# Mutating a minibinder against a TACK group transcriptional regulator

The target is a transcriptional regulator from the TACK group.

Target sequence: MLTPYEVIVKSALPAIRGLLVRELYTKYGFKQIEIAESLHITQAAVSYYLTYSRGKYIDMLMKHDDILEMIYKLAEDVNNRRLELTELMIRINNIIVVMMKKKYLCDLHKILEPNIDVNNCNLCPEISSHLQT

Starting binder: GKEGRMKTAIALLMILYWLAEKIALDDDDSEETRALTRLAAGFEEMAYELIAEEEEEEEEEEE

A model of the two together, with the target as the first chain:
């Protein structure tokens, strides 16, 4: 069984990145090298996200309007002012924390481990209870 | 101190961010990728623990 942090690393993080890459490329017209510089990732990763889309993980994110709004706002801010890596990571971390608190990771976990009983899994809510706001 | 914990948490998230790129690019689920996944998960856990400690201290000071 994967831990919530392993689920995040394998699914939520690449899905958020993939959607950011897609928004910068299609909506804001960034060249791939500009996306790589803005998101502090390699151009190879940008090409990968544009080619292989992470569609099923992105589809799960797109079910949650609050998460999408945070991601779209982040893409808009990258377009307007170029974020330092630290601010980018804090913004992405905040999105992930919201996903943990609202149990949005369960759908992603099910994709990674189809046989898991998500109805009896309380790890994400229990972990996020330490992150008070 | 408080500032030191937040700087450490941010550094761990930066390392996680870069490790997650390497993990995402490896679809084979190799032994190396499994090890990197566990390492990245550990950095994330430590970052969240430091953030949680900071939030508890702020809450105590305000009360």
């Amino acid at each position: 069984m994967l831990t919530p942090y392993e689920v995040i690393v394998k699914s939520a993080l690449p899905a958020i990145r993939g959607l950011l890459v897609r928004e910068l490329y299609t909506k804001y017209g960034f060249k791939q090298i500009e996306i790589a510089e803005s998101l502090h990732i390699t151009q190879a990763a940008v090409s990968y996200y544009l080619t292989y889309s992470r569609g099923k993980y992105i589809d799960m994110l797109m079910k949650h309007d609050d998460i999408l709004e945070m991601i779209y706002k982040l893409a808009e801010d990258v377009n307007n002012r170029r974020l330092e890596l630290t601010e980018l990571m804090i913004r992405i971390n905040n999105i992930i924390v919201v996903m943990m608190k609202k149990k949005y990771l369960c759908d992603l976990h099910k994709i990674l481990e189809p046989n898991i009983d998500v109805n009896n899994c309380n790890l994400c809510p229990e972990i996020s209870s330490h992150l008070q706001t | 101190g408080k500032e030191g914990r937040m700087k450490t948490a941010i550094a761990l998230l930066m390392i996680l961010y870069w490790l997650a790129e390497k993990i995402a690019l490896d679809d084979d689920d190799s032994e190396e990728t499994r090890a990197l996944t566990r390492l990245a998960a550990g950095f994330e856990e430590m970052a969240y623990e430091l953030i949680a400690e900071e939030e508890e201290e702020e809450e105590e000071e305000e009360e």

Every structure and binding outcome here is a prediction from a computed model, not a measurement.

## 1. Ile10Val

The predicted affinity of Ile10Val comes out behind that of the starting design, our first parent. Ile10, on the binder's first helix, rests against target Thr86. Valine is one carbon smaller, but the mutant cannot be placed reliably on the target, so the cause is unclear.

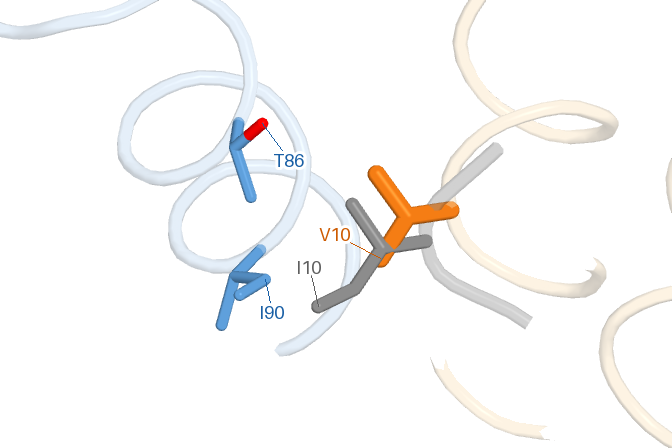
Ile10Val near target Thr86 and Ile90, with the old side chain gray, the new one orange and target residues blue. Here and below, any dashes link polar atoms that lie close in one sampled model; the discussion ignores those that don't recur across predictions.

## 2. Glu45Asn

Glu45Asn appears to impair modeled binding. Glu45, on the second helix, lies against target Tyr5, while the mutant has no dependable pose. Asparagine may be too short to reach the ring.

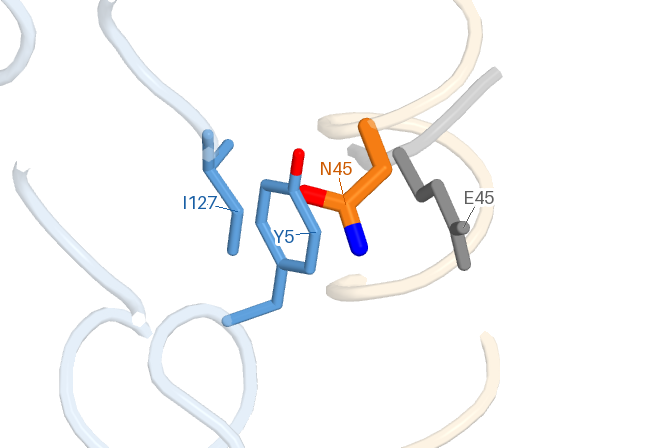
Glu45Asn laid onto the parent's pose, with target Tyr5 and Ile127.

## 3. Leu25Glu

For Leu25Glu, the prediction is a probable impairment. Leu25, on the first helix, touches target Ala45 and Tyr48. The mutant's placement is uncertain, perhaps because a charge suits this largely nonpolar patch poorly.

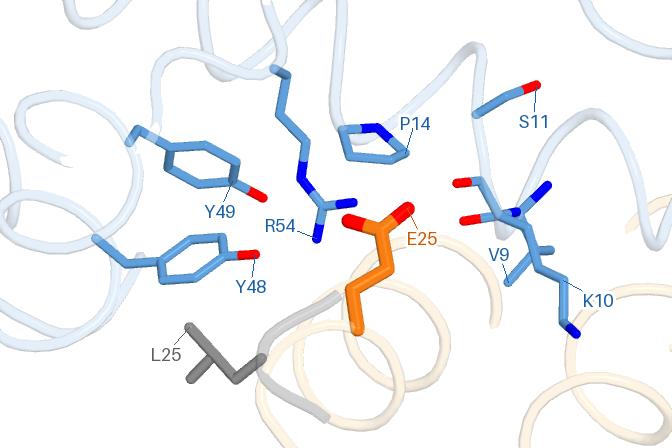
Leu25Glu overlaid on the parent's pose, near target Lys10, Tyr48, Tyr49 and Arg54.

## 4. Thr37His

Set against the parent, Thr37His falls behind in predicted affinity. Thr37, on the second helix, sits against target Glu6 and Lys10. A histidine ring may be too bulky there, though no trustworthy pose confirms it.

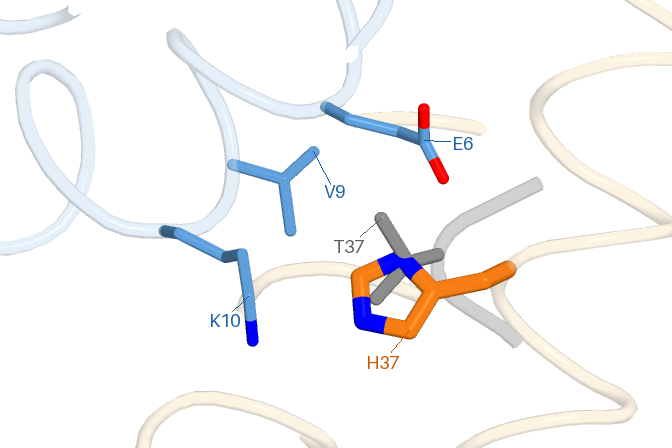
Thr37His beside target Glu6, Val9 and Lys10.

## 5. Ala24Met, Tyr48Gln and Glu63Gln

Together, Ala24Met, Tyr48Gln and Glu63Gln appear to improve predicted binding greatly, and this mutant becomes the parent. Ala24 offered a backbone hydrogen bond to target Arg54. Met24 instead lays a flexible, nonpolar side chain across target Ala45, Tyr48 and Tyr49.

The binder's own Tyr48 touched target Tyr5, Asn93, Val97, Met100 and Leu131, hydrogen bonding to Asn93, and Gln48 keeps only Val97. Position 63, in the binder's tail, has no lasting contact either way. Binder Ile23, Asp27 and Asp29 also lose interactions, including a salt bridge to target Lys10. Methionine's packing may outweigh these losses, but this mutant cannot apportion the credit.

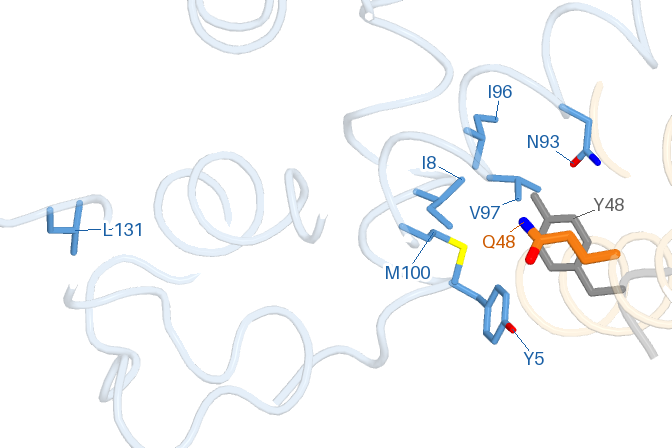
Tyr48Gln among target Tyr5, Asn93, Val97, Met100 and Leu131.

## 6. Ile10Thr, Leu13Val, Tyr17His and Glu21Asp

The forecast for Ile10Thr, Leu13Val, Tyr17His and Glu21Asp is a large impairment. All of them shrink side chains on the first helix. Thr10 only grazes target Thr86, and Val13 keeps target Met89 but loses Asn93. Tyr17 nestled against target Leu13, Met89 and Ile92, whereas His17 merely brushes Arg17 and Met89. Asp21 trades hydrogen bonds with target Thr42 for a salt bridge to Arg17, which apparently cannot make up for the thinner packing.

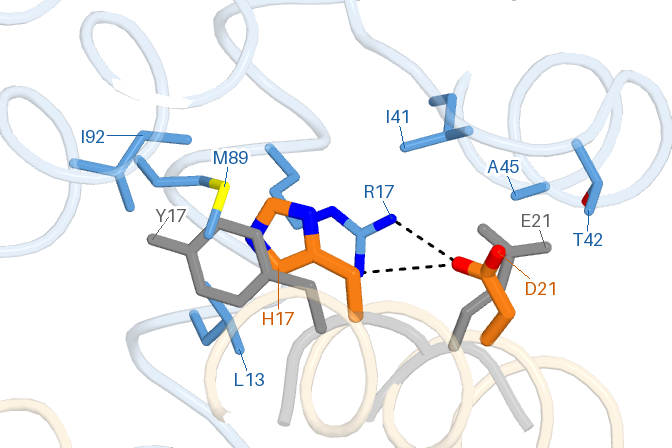
Tyr17His and Glu21Asp with target Leu13, Arg17, Thr42, Met89 and Ile92.

## 7. Ile10Val, Tyr17Phe, Ala41Gly and Glu55Lys

With Ile10Val, Tyr17Phe, Ala41Gly and Glu55Lys, predicted affinity comes out ahead, and all four are carried forward. Lacking the hydroxyl, Phe17 gives up a hydrogen bond to the backbone of target Met89. It keeps its nonpolar neighbors and adds packing and a backbone hydrogen bond with target Arg17.

Lys55 hydrogen bonds to the backbone of target Gln132, where Glu55 had no steady partner, and binder Gln48, Glu49 and Ala52 pick up target His130 or Leu131. Gly41 loosens alanine's contact with target Tyr5 and Glu6. Val10 still meets target Thr86, so a mutation that was unfavorable alone can belong to a favorable set.

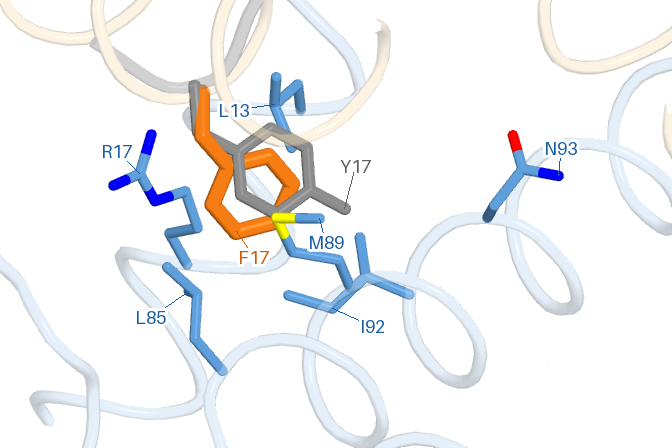
Tyr17Phe amid target Leu13, Arg17, Met89 and Ile92.

## 8. Met24Ala

Met24Ala appears to weaken computed binding. Alanine recovers the backbone hydrogen bond to target Arg54 but abandons Ala45, Tyr48 and Tyr49, and binder Leu25 slips off target Ala44. This reversal isolates position 24 and suggests that methionine's packing is worth more than that bond.

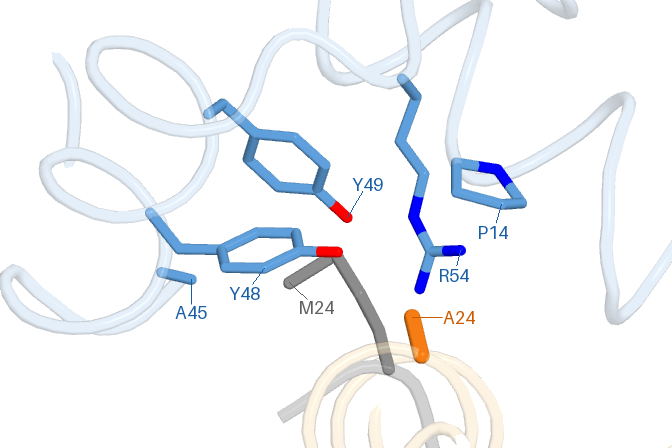
Met24Ala with target Ala45, Tyr48, Tyr49 and Arg54.

## 9. Leu13Val

Leu13Val on its own: a large predicted impairment. Binder Leu13 spans target Met89 and Asn93, while the shorter valine touches Leu85 and Met89. Along the same binder helix, Met14, Phe17 and Leu25 lose their contacts with target Met89, Ile92 and Ala44, respectively. New contacts from the second helix do not compensate, suggesting that leucine helps seat the first.

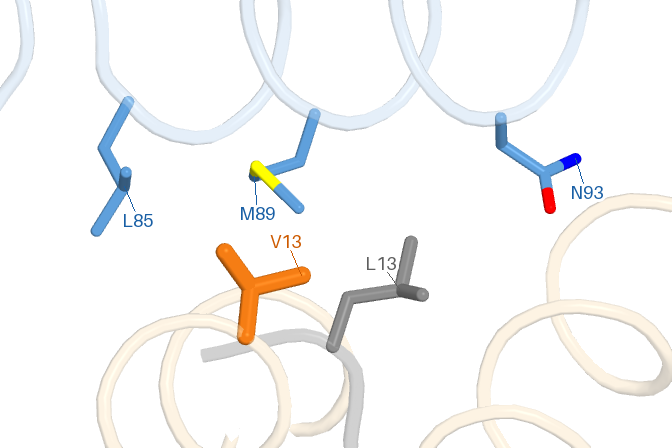
Leu13Val facing target Leu85, Met89 and Asn93.

## 10. Leu13Met

The expected affinity of Leu13Met lands far behind the parent's. Leucine's fit against target Met89 and Asn93 gives way to an uncertain pose. Since valine and methionine are both nonpolar, the site seems to need leucine's particular shape.

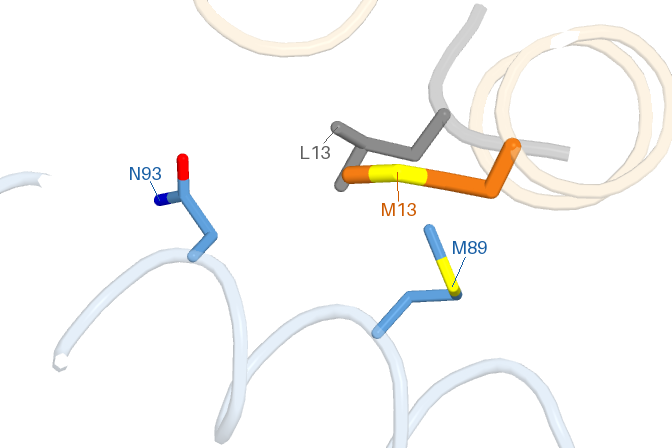
Leu13Met beside target Met89 and Asn93.

## 11. Glu59Lys

Glu59Lys appears to leave predicted binding about the same, and it is not kept. Glu59, late in the second helix, hydrogen bonds to target Gln132, which lysine only skims. That peripheral bond probably contributes little.

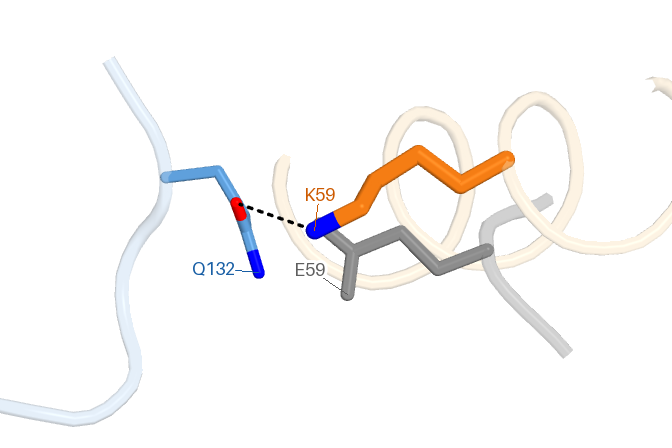
Glu59Lys next to target Gln132.

## 12. Phe17Trp, Glu21Leu and Asp27Trp

For Phe17Trp, Glu21Leu and Asp27Trp, the prediction is a severe impairment, with no reliable pose. Tryptophan may overfill the space among target Leu13, Arg17, Met89 and Ile92, and leucine cannot replace glutamate's hydrogen bond to target Thr42. Asp27, in the binder's loop, had only faint contact with target Tyr48. Any of the three could be responsible.

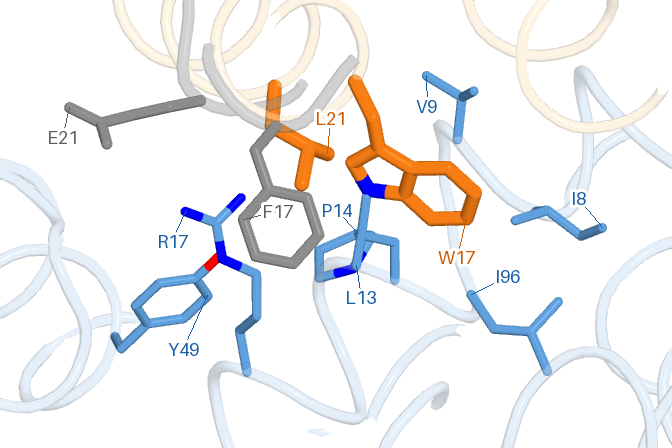
Phe17Trp and Glu21Leu laid onto the parent's pose, near target Leu13, Pro14, Arg17 and Tyr49.

## 13. Gly41Phe

Gly41Phe comes out far behind the parent in modeled affinity. Gly41 lightly touches target Tyr5, Glu6 and Val9, and the mutant finds no convincing placement. Both alanine and glycine fit here, so a large ring probably wedges the binder and target helices apart.

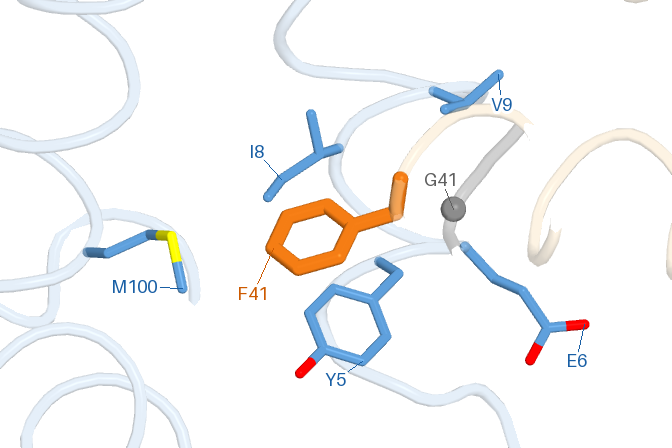
Gly41Phe with target Tyr5, Glu6, Ile8 and Val9.

## 14. Ala40Gly, Glu45Leu and Ala52Val

Ala40Gly, Glu45Leu and Ala52Val appear to impair predicted binding sharply. In the parent, these positions meet target Val9, Tyr5 and Leu131, respectively. Glycine and valine both favor helices less than alanine does, but with the pose unresolved, the contacts cannot single out a cause.

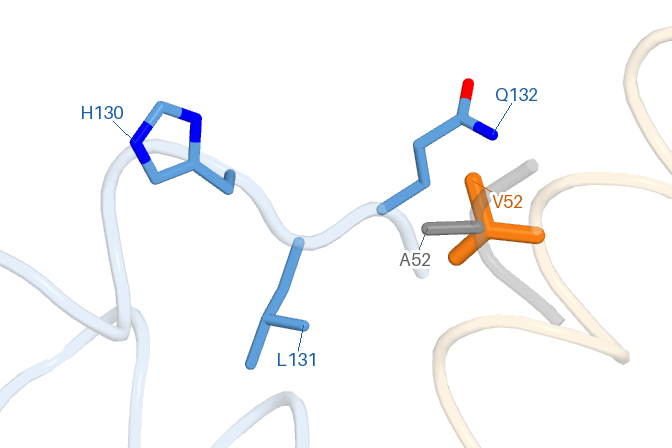
Ala52Val near target His130, Leu131 and Gln132.

## 15. Glu21Tyr, Met24Trp and Thr37Asn

Glu21Tyr, Met24Trp and Thr37Asn together: a large predicted loss, and an uncertain pose. In the parent, Glu21 hydrogen bonds to target Thr42, Met24 covers target Ala45, Tyr48 and Tyr49, and Thr37 meets target Glu6, Val9 and Lys10. Two big rings a helical turn apart may crowd the surface, although Asn37 could also contribute.

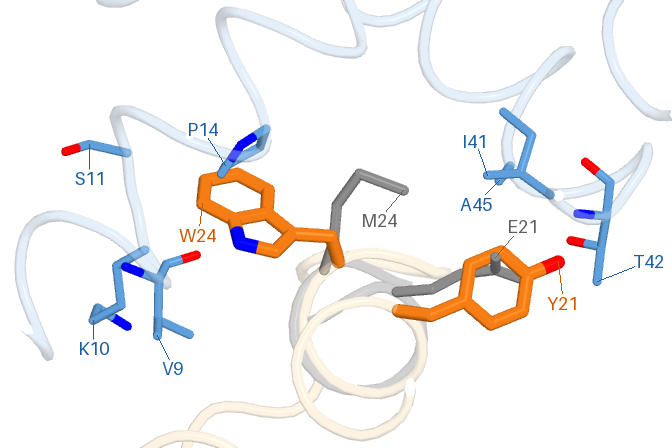
Met24Trp and Glu21Tyr overlaid on the parent's pose, near target Pro14, Ile41, Thr42 and Ala45.

## 16. Glu45Gln

The predicted affinity of Glu45Gln comes out ahead, making it the new parent. Both side chains lie against target Tyr5, so the contacts alone do not explain the gain. Glutamine keeps the length that asparagine lacked and drops a negative charge, which may help near target Glu6.

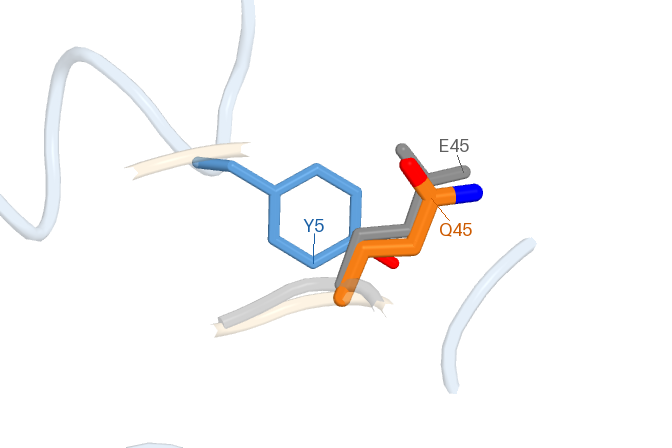
Glu45Gln against target Tyr5.

## 17. Met14Gln, Phe17Ser and Phe43Leu

Met14Gln, Phe17Ser and Phe43Leu appear to have little net effect on modeled binding, so the parent stays. Gln14 holds target Leu85 but loses Met89. Ser17 gives up the ring's packing and hydrogen bonds to target Arg17, while binder position 43 has no steady contact in either form. Elsewhere, some contacts lapse, and binder Val10 and Glu44 gain target Leu85 and Ile8. The contacts do not clearly explain why losing the ring costs so little.

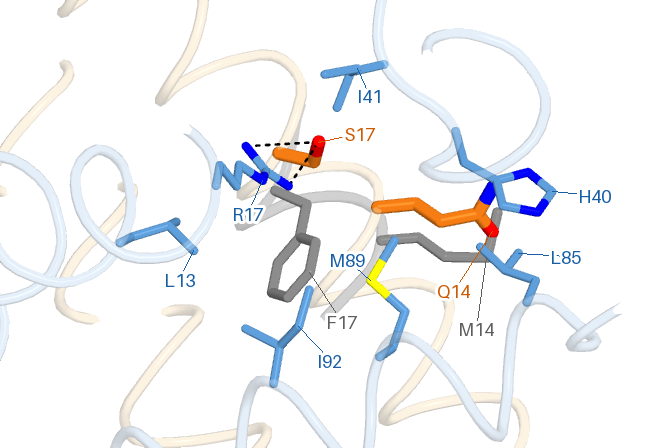
Phe17Ser and Met14Gln with target Leu13, Arg17, Leu85, Met89 and Ile92.

## The final design

The best design is mutant 16, predicted to bind far better than the start. It carries Ile10Val, Tyr17Phe, Ala24Met, Ala41Gly, Glu45Gln, Tyr48Gln, Glu55Lys and Glu63Gln.

Final binder: GKEGRMKTAVALLMILFWLAEKIMLDDDDSEETRALTRLAGGFEQMAQELIAEEKEEEEEEEQ

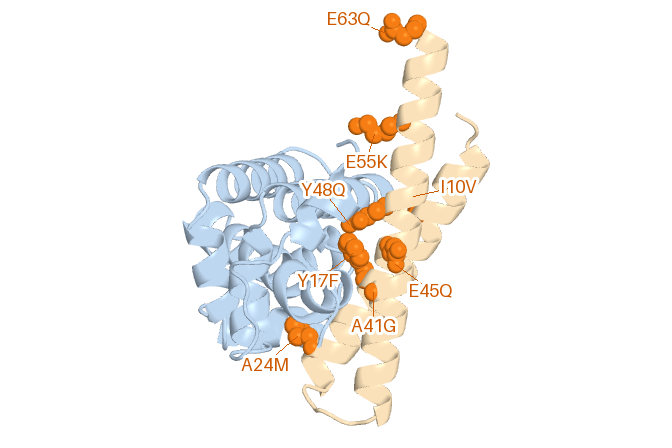
The final complex, with the target pale blue, the binder pale orange and side chains that differ from the start as orange spheres.

## What this target wants

On the binder's first helix, the predictions favor leucine at 13, against target Met89 and Asn93, and methionine at 24, across target Ala45, Tyr48 and Tyr49. Leucine is preferred to glutamate at 25. Binder Glu21 supplies hydrogen bonds to target Thr42, though it is never tested alone. Phenylalanine fits at 17, but a ring there does not seem essential.

On the second helix, they favor threonine at 37, a tiny residue at 41 and neutral glutamine at 45, all facing the target's stretch from Tyr5 to Lys10. Binder Gln48, Glu49, Ala52 and Lys55 extend the interface to target His130 through Gln132, although their separate contributions are unknown.

The predictions argue against reshaping binder Leu13, shortening positions 24 or 45, and adding bulk at 37 or 41. Combinations that put larger rings at 17, 21 or 24 also fare poorly.